# How a nanobody sat on a Phytophthora megakarya RxLR effector

The starting design, a 124-residue nanobody, lay across a helical face of an RxLR effector protein from Phytophthora megakarya, with all three CDR loops in contact.

Target sequence: MIGKTNPVSDFSMITLGMMLKDVQFKQKMFKIWDKVPLPEIMHKLGASNLKDKKVAEMVTEYVQRLNRQTP

Starting nanobody: QVQLVESGGSLVQPGGSLRLSCAASGRTSSIIRTGWFRQAPGKEREFVAAILRVAGVANYADSAKGRFTLSRDNTKNTVYLQMNSLKPDDTAVYYCAALARAGSYDSPKAYNYWGQGTQVTVSS

Here is the predicted structure of the unmutated complex.
Amino acid sequence: MIGKTNPVSDFSMITLGMMLKDVQFKQKMFKIWDKVPLPEIMHKLGASNLKDKKVAEMVTEYVQRLNRQTP
Amino acid sequence: QVQLVESGGSLVQPGGSLRLSCAASGRTSSIIRTGWFRQAPGKEREFVAAILRVAGVANYADSAKGRFTLSRDNTKNTVYLQMNSLKPDDTAVYYCAALARAGSYDSPKAYNYWGQGTQVTVSS
């Protein structure tokens, strides 16, 4: 468990949709994602979500955030 | 600083195949996505495909779907664009580009580093 109730709900299409609509919710979810290794996040999102243009752009934003945290 | 070197561009007949390569050097860990763009004479640079380095998942322009396949080998810092069923409309200079910041994977403006390009010519 990644510190919430259900790991699937942290990466579900409904959650991703809410992240795209609400910047504060997106930042909260990024902090939750920070507790999970990046390859596992990519696996849980899956190829179909990663191919969606809006989700792909948000994932790029997330990876840049991680790169800034790791010198 | 990232350097990108494309190779594999050639003259081919319609229906033929080519594989383009893009070798990255320098601070390659900063690359989030590697993309291919192309530019035909008198036209603007257009998105072809881009691949997410950490997951190997690719996005394609509609004109490339079903004919082109983008893959990567992170141990060699190299990305490959396999182009099948080539048409005269595919004639262009193909550019490799690296995305190292937030931005749209299909926007040339988002990309931080660019190669010098490789010519692909498809003629009967």
């Amino acid at each position: 468990m990644i510190g919430k109730t259900n790991p699937v709900s942290d990466f579900s299409m409904i959650t991703l949709g809410m992240m795209l609509k609400d910047v504060q919710f997106k930042q909260k979810m990024f902090k939750i994602w920070d507790k999970v290794p990046l390859p596992e996040i990519m696996h849980k999102l899956g190829a179909s979500n990663l191919k969606d243009k809006k989700v792909a752009e948000m994932v790029t934003e997330y990876v840049q955030r991680l790169n800034r945290q790791t010198p | 600083q990232v350097q990108l070197v494309e190779s594999g561009g050639s003259l081919v007949q319609p229906g033929g195949s080519l594989r383009l390569s893009c070798a990255a050097s320098g601070r390659t860990s900063s690359i989030i996505r590697t993309g291919w763009f192309r530019q035909a004479p008198g036209k603007e640079r257009e998105f072809v495909a881009a691949i997410l380095r950490v997951a190997g998942v690719a996005n394609y322009a509609d004109s490339a779907k079903g004919r082109f396949t983008l893959s990567r080998d992170n141990t060699k810092n190299t990305v490959y664009l396999q182009m099948n069923s080539l048409k005269p409309d595919d004639t262009a200079v193909y550019y490799c580009a690296a995305l190292a910041r937030a931005g749209s994977y299909d926007s040339p403006k988002a990309y931080n580093y660019w190669g010098q390009g490789t010519q692909v010519t498809v003629s009967s």

Numbering is sequential along each chain, with no antibody scheme. CDR1 sat over the target's Thr60, Val63 and Gln64, CDR2 covered its Leu38, Met42, Ala47, Leu50 and Lys51, and CDR3 ran from its Lys53 to its Gln64.

Every structure and effect here came from computed predictions, not measurements. Each variant was compared with the parent sequence, meaning the best design up to that point. Swapped residues always belong to the nanobody, and the residues they touch belong to the target.

## Lys51 and the helix around Thr60

The first variant changed alanine 58 to arginine and asparagine 59 to tyrosine. Ala58 had grazed the target's Lys51, and Asn59 had hydrogen-bonded to that lysine's backbone. The model estimated that the pair greatly diminished binding, and it found no reliable pose. Added bulk or a positive charge beside the lysine could have been responsible.

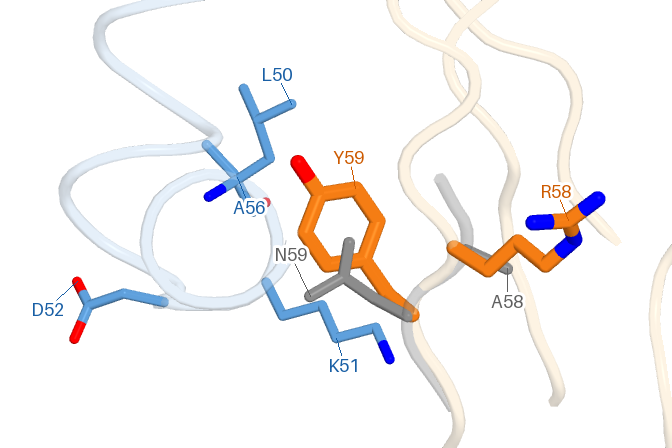
Alanine 58 to arginine and asparagine 59 to tyrosine, overlaid on the parent pose, with old side chains gray, new ones orange and target Leu50, Lys51, Asp52 and Ala56 blue. Throughout, dashed lines are the polar contacts of just the one model drawn; the text goes by what most predictions agree on, which may be fewer bonds.

Next came arginine 33 to leucine with arginine 101 to threonine. Arg33 had hydrogen-bonded to Thr60 and the Ala56 backbone, while Arg101 only brushed Thr60 and Gln64. This combination seemed to hurt predicted binding badly. With no trustworthy pose, neither swap could be singled out.

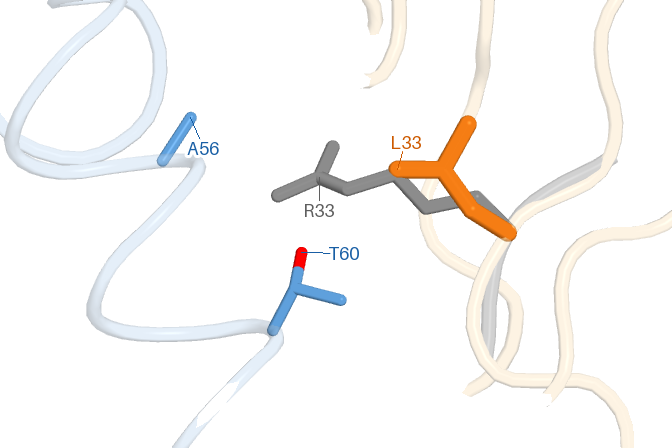
Arginine 33 to leucine, overlaid on the parent pose near target Ala56 and Thr60.

Arginine 101 to valine was then tried alone, replacing the same loosely engaged side chain. With this swap, the complex was expected to be more stable, and the variant became the parent sequence. Val101 packed against Gln64, probably because a short, branched side chain settled there more readily than a long, flexible one.

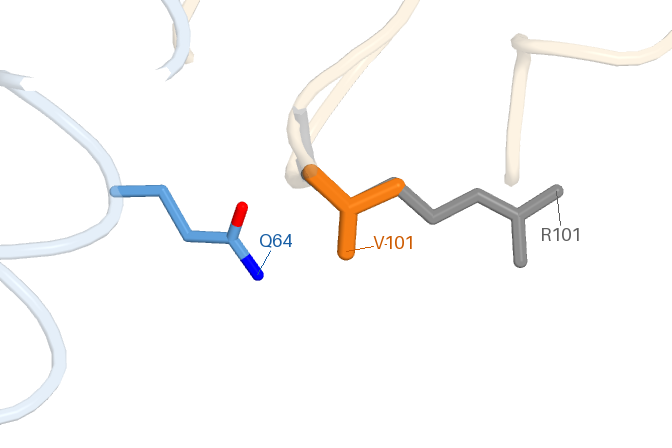
Arginine 101 to valine beside target Gln64.

Arginine 33 to histidine, at the contact with Ala56 and Thr60, was paired with valine 101 to arginine, at the contact with Gln64. In the model, this variant bound less strongly than the parent sequence. His33 kept a hydrogen bond to Thr60 but lost the Ala56 backbone, and Arg101 again made only glancing contact. Undoing the valine may have explained much of the drop.

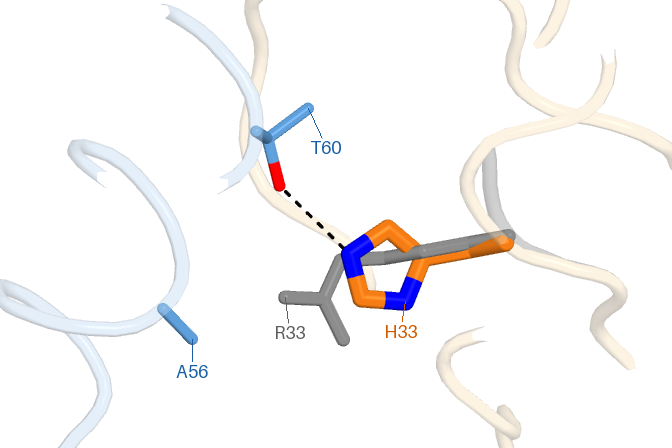
Arginine 33 to histidine beside target Ala56 and Thr60.

## The nonpolar contacts

Isoleucine 32 to tryptophan altered a CDR1 residue that had rested on Thr60, Val63 and Gln64. The model estimated a steep loss of binding and could not place the nanobody with confidence. The indole was probably too large to lie against that stretch of helix.

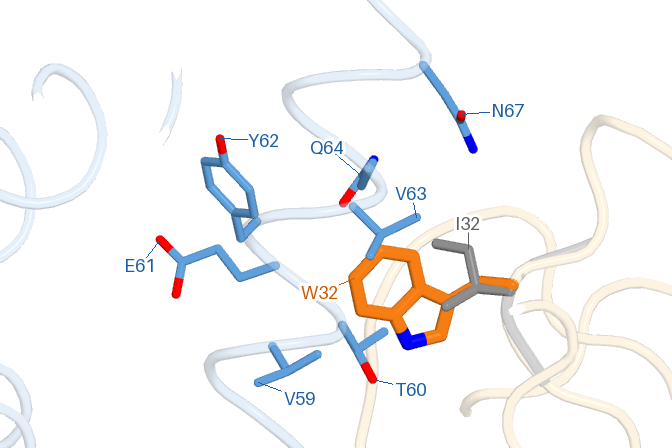
Isoleucine 32 to tryptophan, overlaid on the parent pose near target Thr60, Val63 and Gln64.

Alanine 102 to valine changed a residue that had leaned on Glu61 and hydrogen-bonded to Gln64 through its backbone. The swap appeared to do serious harm to modelled binding, leaving no dependable pose. With the backbone so close to the target, there may have been room for little more than a methyl group.

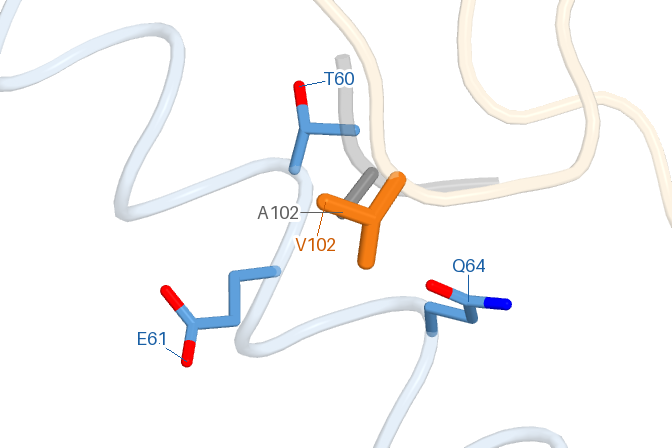
Alanine 102 to valine near target Thr60, Glu61 and Gln64.

Leucine 52 to valine shortened a CDR2 side chain in light contact with the target's Met42, Leu50 and Val59. The resulting complex was predicted to be far less stable, with no convincing pose. Such faint contacts hardly explained this, though leucine may have filled a hydrophobic gap or supported the loop.

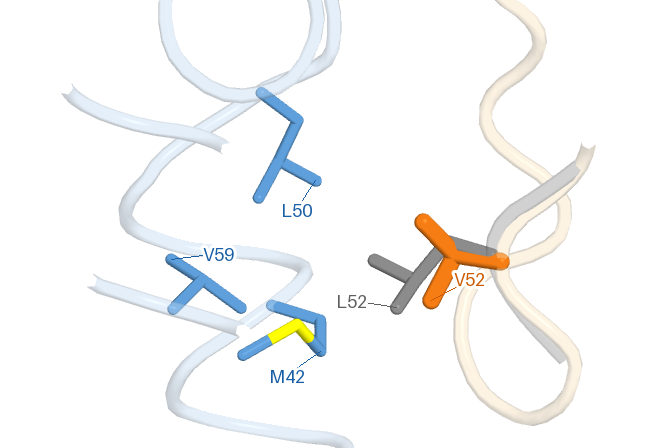
Leucine 52 to valine, overlaid on the parent pose near target Met42, Leu50 and Val59.

Valine 54 to serine came with valine 101 to arginine. Val54 had sat against Leu38 and Met42, and Val101 against Gln64. The variant seemed to bind far more weakly in the model, and its placement was uncertain. Since the starting design had docked with Arg101, the likelier culprit was serine, a small polar residue facing a greasy patch.

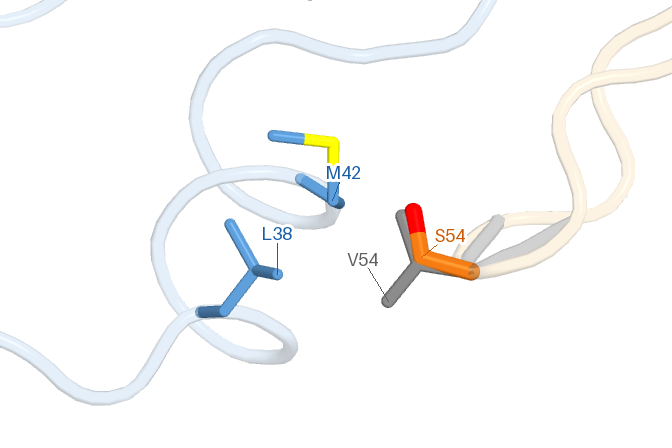
Valine 54 to serine, overlaid on the parent pose near target Leu38 and Met42.

Arginine 33 to alanine trimmed away the side chain that hydrogen-bonded to Ala56 and Thr60. The model estimated that this diminished binding. Ala33 had no lasting target contact, and in CDR2, Val54 lost Met42 and Asn59 lost its bond to Lys51. The nanobody's Leu99 and Ala102 gained packing on Thr60, but apparently did not make up for the missing side chain.

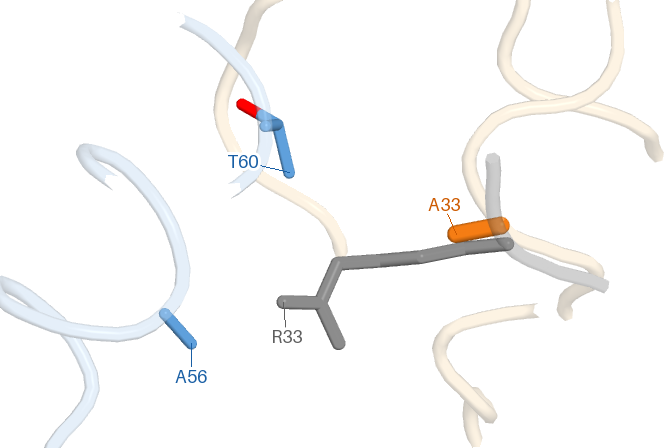
Arginine 33 to alanine beside target Ala56 and Thr60.

## Lys53, Ala56 and their neighbors

Tyrosine 105 to isoleucine replaced a CDR3 ring that had lain on the target's Lys53 and Ala56. The swap seemed not to matter for predicted binding, and it was not kept. Ile105 packed against Lys53 and Glu57 and made a backbone hydrogen bond to Glu57, while the nanobody's Ser104 lost its own bond to that glutamate. The gains and losses probably cancelled.

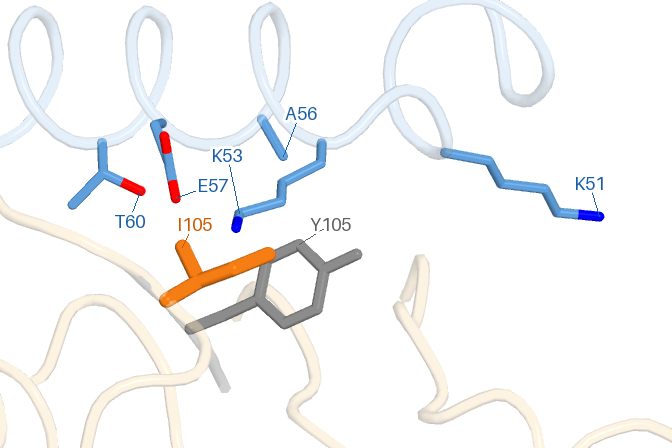
Tyrosine 105 to isoleucine near target Lys53, Ala56 and Glu57.

Arginine 33 to phenylalanine was combined with arginine 53 to methionine. Arg33 had bonded to Ala56 and Thr60, whereas the nanobody's Arg53 had no consistent partner. With both swaps, the complex was expected to be more stable, and this became the parent sequence.

Phe33 packed on Thr60, and Met53 stayed clear of the target. The nanobody's Leu52 now pressed against Leu50 and Val59, while Asn59 traded its hydrogen bond to Lys51 for packing. The arginine's hydrogen bonds were evidently dispensable, and closer nonpolar contact may have driven the gain, but neither swap was tested alone.

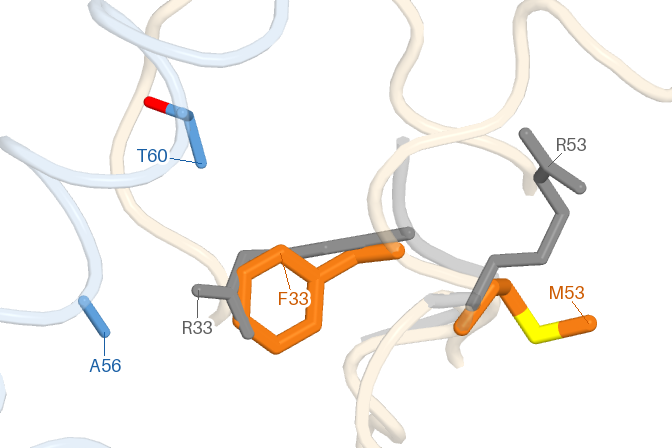
Arginine 33 to phenylalanine and arginine 53 to methionine, with target Ala56 and Thr60.

Asparagine 59 to glutamate was tried with aspartate 106 to tryptophan. Asn59 had rested on Lys51, and Asp106 had formed a salt bridge with the target's Lys53. The variant appeared to bind much less strongly in the model, which settled on no pose. Losing the salt bridge to a bulky ring was a plausible cause, though the glutamate may have contributed.

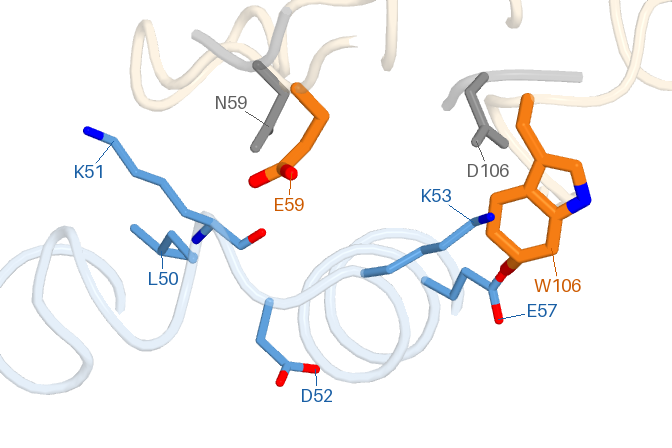
Aspartate 106 to tryptophan and asparagine 59 to glutamate near target Lys51, Lys53 and Glu57.

Tyrosine 105 to tryptophan enlarged the ring lying on Lys53 and Ala56. The model estimated that binding fell sharply. Trp105 kept Lys53 but lost Ala56, and the nanobody's Leu52 came off the target's Val59. Isoleucine had also given up Ala56 without penalty, so the trouble was more likely bulk disturbing the neighboring packing.

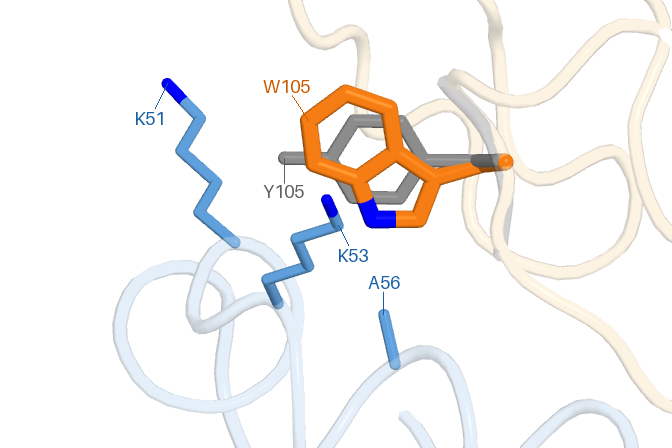
Tyrosine 105 to tryptophan near target Lys51, Lys53 and Ala56.

Serine 104 to arginine changed the residue that hydrogen-bonded to the target's Glu57. This seemed to hurt predicted binding severely. The nanobody adopted a different pose, with Arg104 against Pro39. Arginine can pair with glutamate, but it was probably too long for the space serine had occupied.

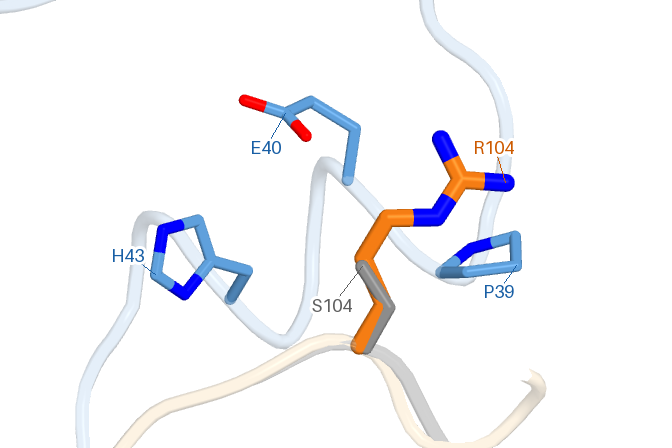
Serine 104 to arginine near target Pro39, Glu40 and His43, with the old binder laid onto the new pose.

## Across the three loops

Isoleucine 32 to phenylalanine was paired with asparagine 59 to tyrosine. Ile32 had covered Thr60, Val63 and Gln64, and Asn59 had touched Lys51. The complex was predicted to be much less stable. Phe32 kept the same partners, and Tyr59 packed on Lys51 and Ala56 and bonded to the Leu50 backbone. However, the nanobody's Leu52 lost Leu50 and Val59, and its Val57 lost Ala47, suggesting that one or both rings pushed CDR2 away.

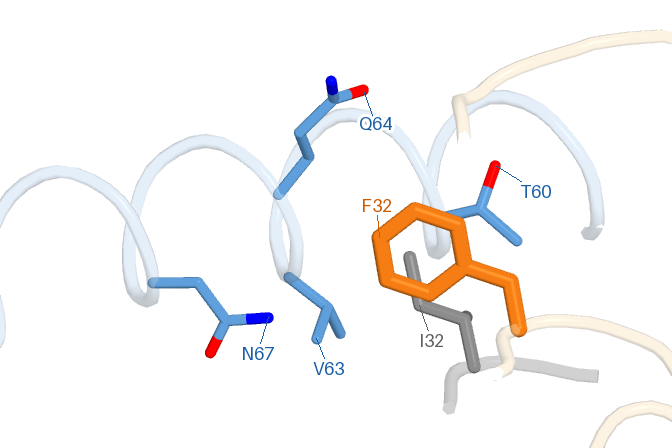
Isoleucine 32 to phenylalanine near target Thr60, Val63, Gln64 and Asn67.

Asparagine 59 to histidine was tested alone at the Lys51 contact. In the model, it bound about as strongly as the parent sequence, which was retained. His59 still touched Lys51 and added a hydrogen bond to the Leu50 backbone. A modest polar ring apparently fitted, but the extra bond brought no clear benefit.

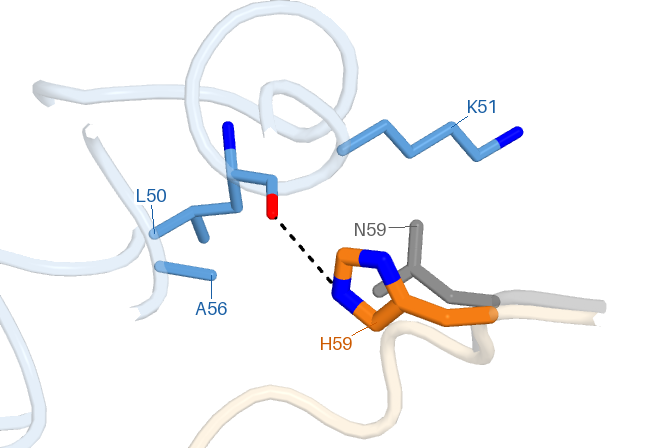
Asparagine 59 to histidine near target Leu50, Lys51 and Ala56.

Phenylalanine 33 to isoleucine came with serine 104 to asparagine. Phe33 had lain on Thr60, and Ser104 had bonded to Glu57. The model estimated greatly diminished binding and gave no credible pose. Either losing the flat ring or crowding the serine's site could have done it.

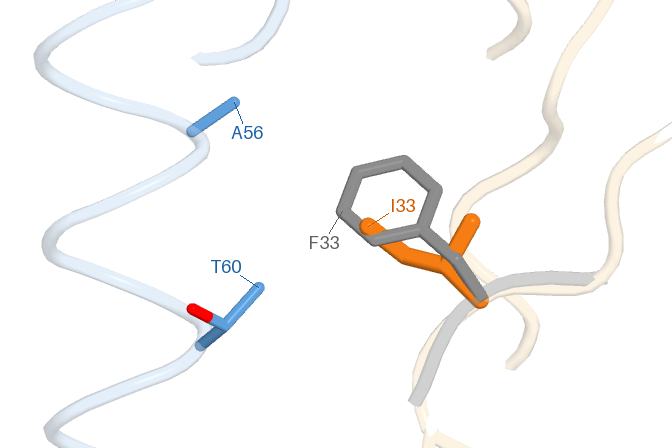
Phenylalanine 33 to isoleucine, overlaid on the parent pose near target Ala56 and Thr60.

Phenylalanine 33 to asparagine and aspartate 106 to serine altered the packing on Thr60 and the salt bridge to Lys53. Together they seemed to hurt modelled binding. Asn33 only skimmed Thr60, Ser106 made a neutral hydrogen bond to Lys53, and Ser104 lost Glu57. Both replacements probably offered a looser grip, though their shares could not be separated.

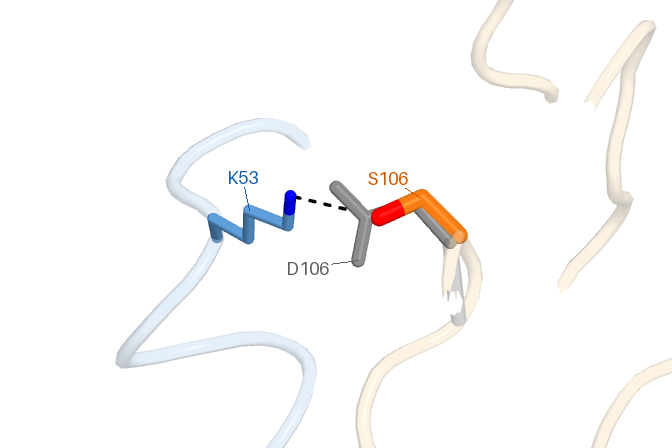
Aspartate 106 to serine beside target Lys53.

Asparagine 59 to leucine was combined with tyrosine 105 to histidine. Asn59 had touched Lys51, and Tyr105 had covered Lys53 and Ala56. The complex was expected to be far less stable, and no reliable pose emerged. Each position had tolerated another residue, but with no contacts to inspect, the cause stayed unclear.

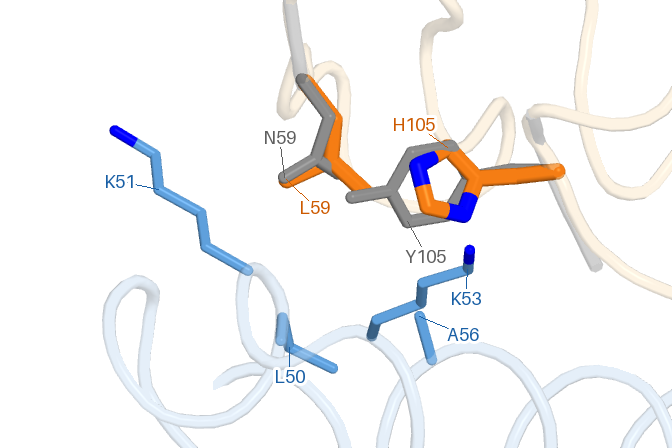
Asparagine 59 to leucine and tyrosine 105 to histidine, overlaid on the parent pose near target Leu50, Lys51, Lys53 and Ala56.

## The whole binding face

The best design carried arginine 101 to valine, arginine 33 to phenylalanine and arginine 53 to methionine. It had a confidently modelled interface and was predicted to bind far better than the start.

Final nanobody: QVQLVESGGSLVQPGGSLRLSCAASGRTSSIIFTGWFRQAPGKEREFVAAILMVAGVANYADSAKGRFTLSRDNTKNTVYLQMNSLKPDDTAVYYCAALAVAGSYDSPKAYNYWGQGTQVTVSS

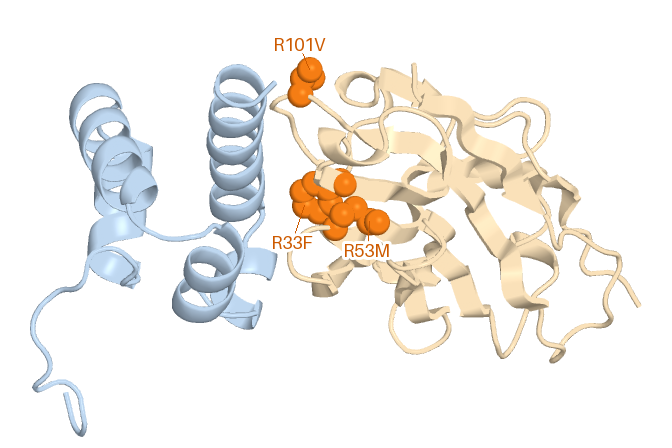
The final complex, with the target pale blue, the nanobody pale orange and side chains that differ from the start as orange spheres.

The predictions favored closely fitted nonpolar side chains over most of this face. In CDR2, the nanobody's Leu52, Val54, Ala55 and Val57 covered the patch formed by the target's Leu38, Met42, Ala47, Leu50 and Val59. On the helix from target Thr60 to Gln64, they favored Ile32, Leu99, a compact Val101 and a small Ala102, with backbone hydrogen bonds from Gly103 to Thr60 and from Ala102 to Gln64. Position 33 seemed to need a substantial side chain, and phenylalanine did best, in company with Met53.

At the charged edge, the predictions favored a small Ser104 facing the target's Glu57 and an acidic Asp106 facing its Lys53. There was some freedom at nanobody position 59 (asparagine or histidine) and position 105 (tyrosine or isoleucine).

The changes to avoid, by these predictions, were extra bulk at nanobody positions 32, 102, 104 and 105, a shorter side chain at 33 or 52, and probably a polar one at 54.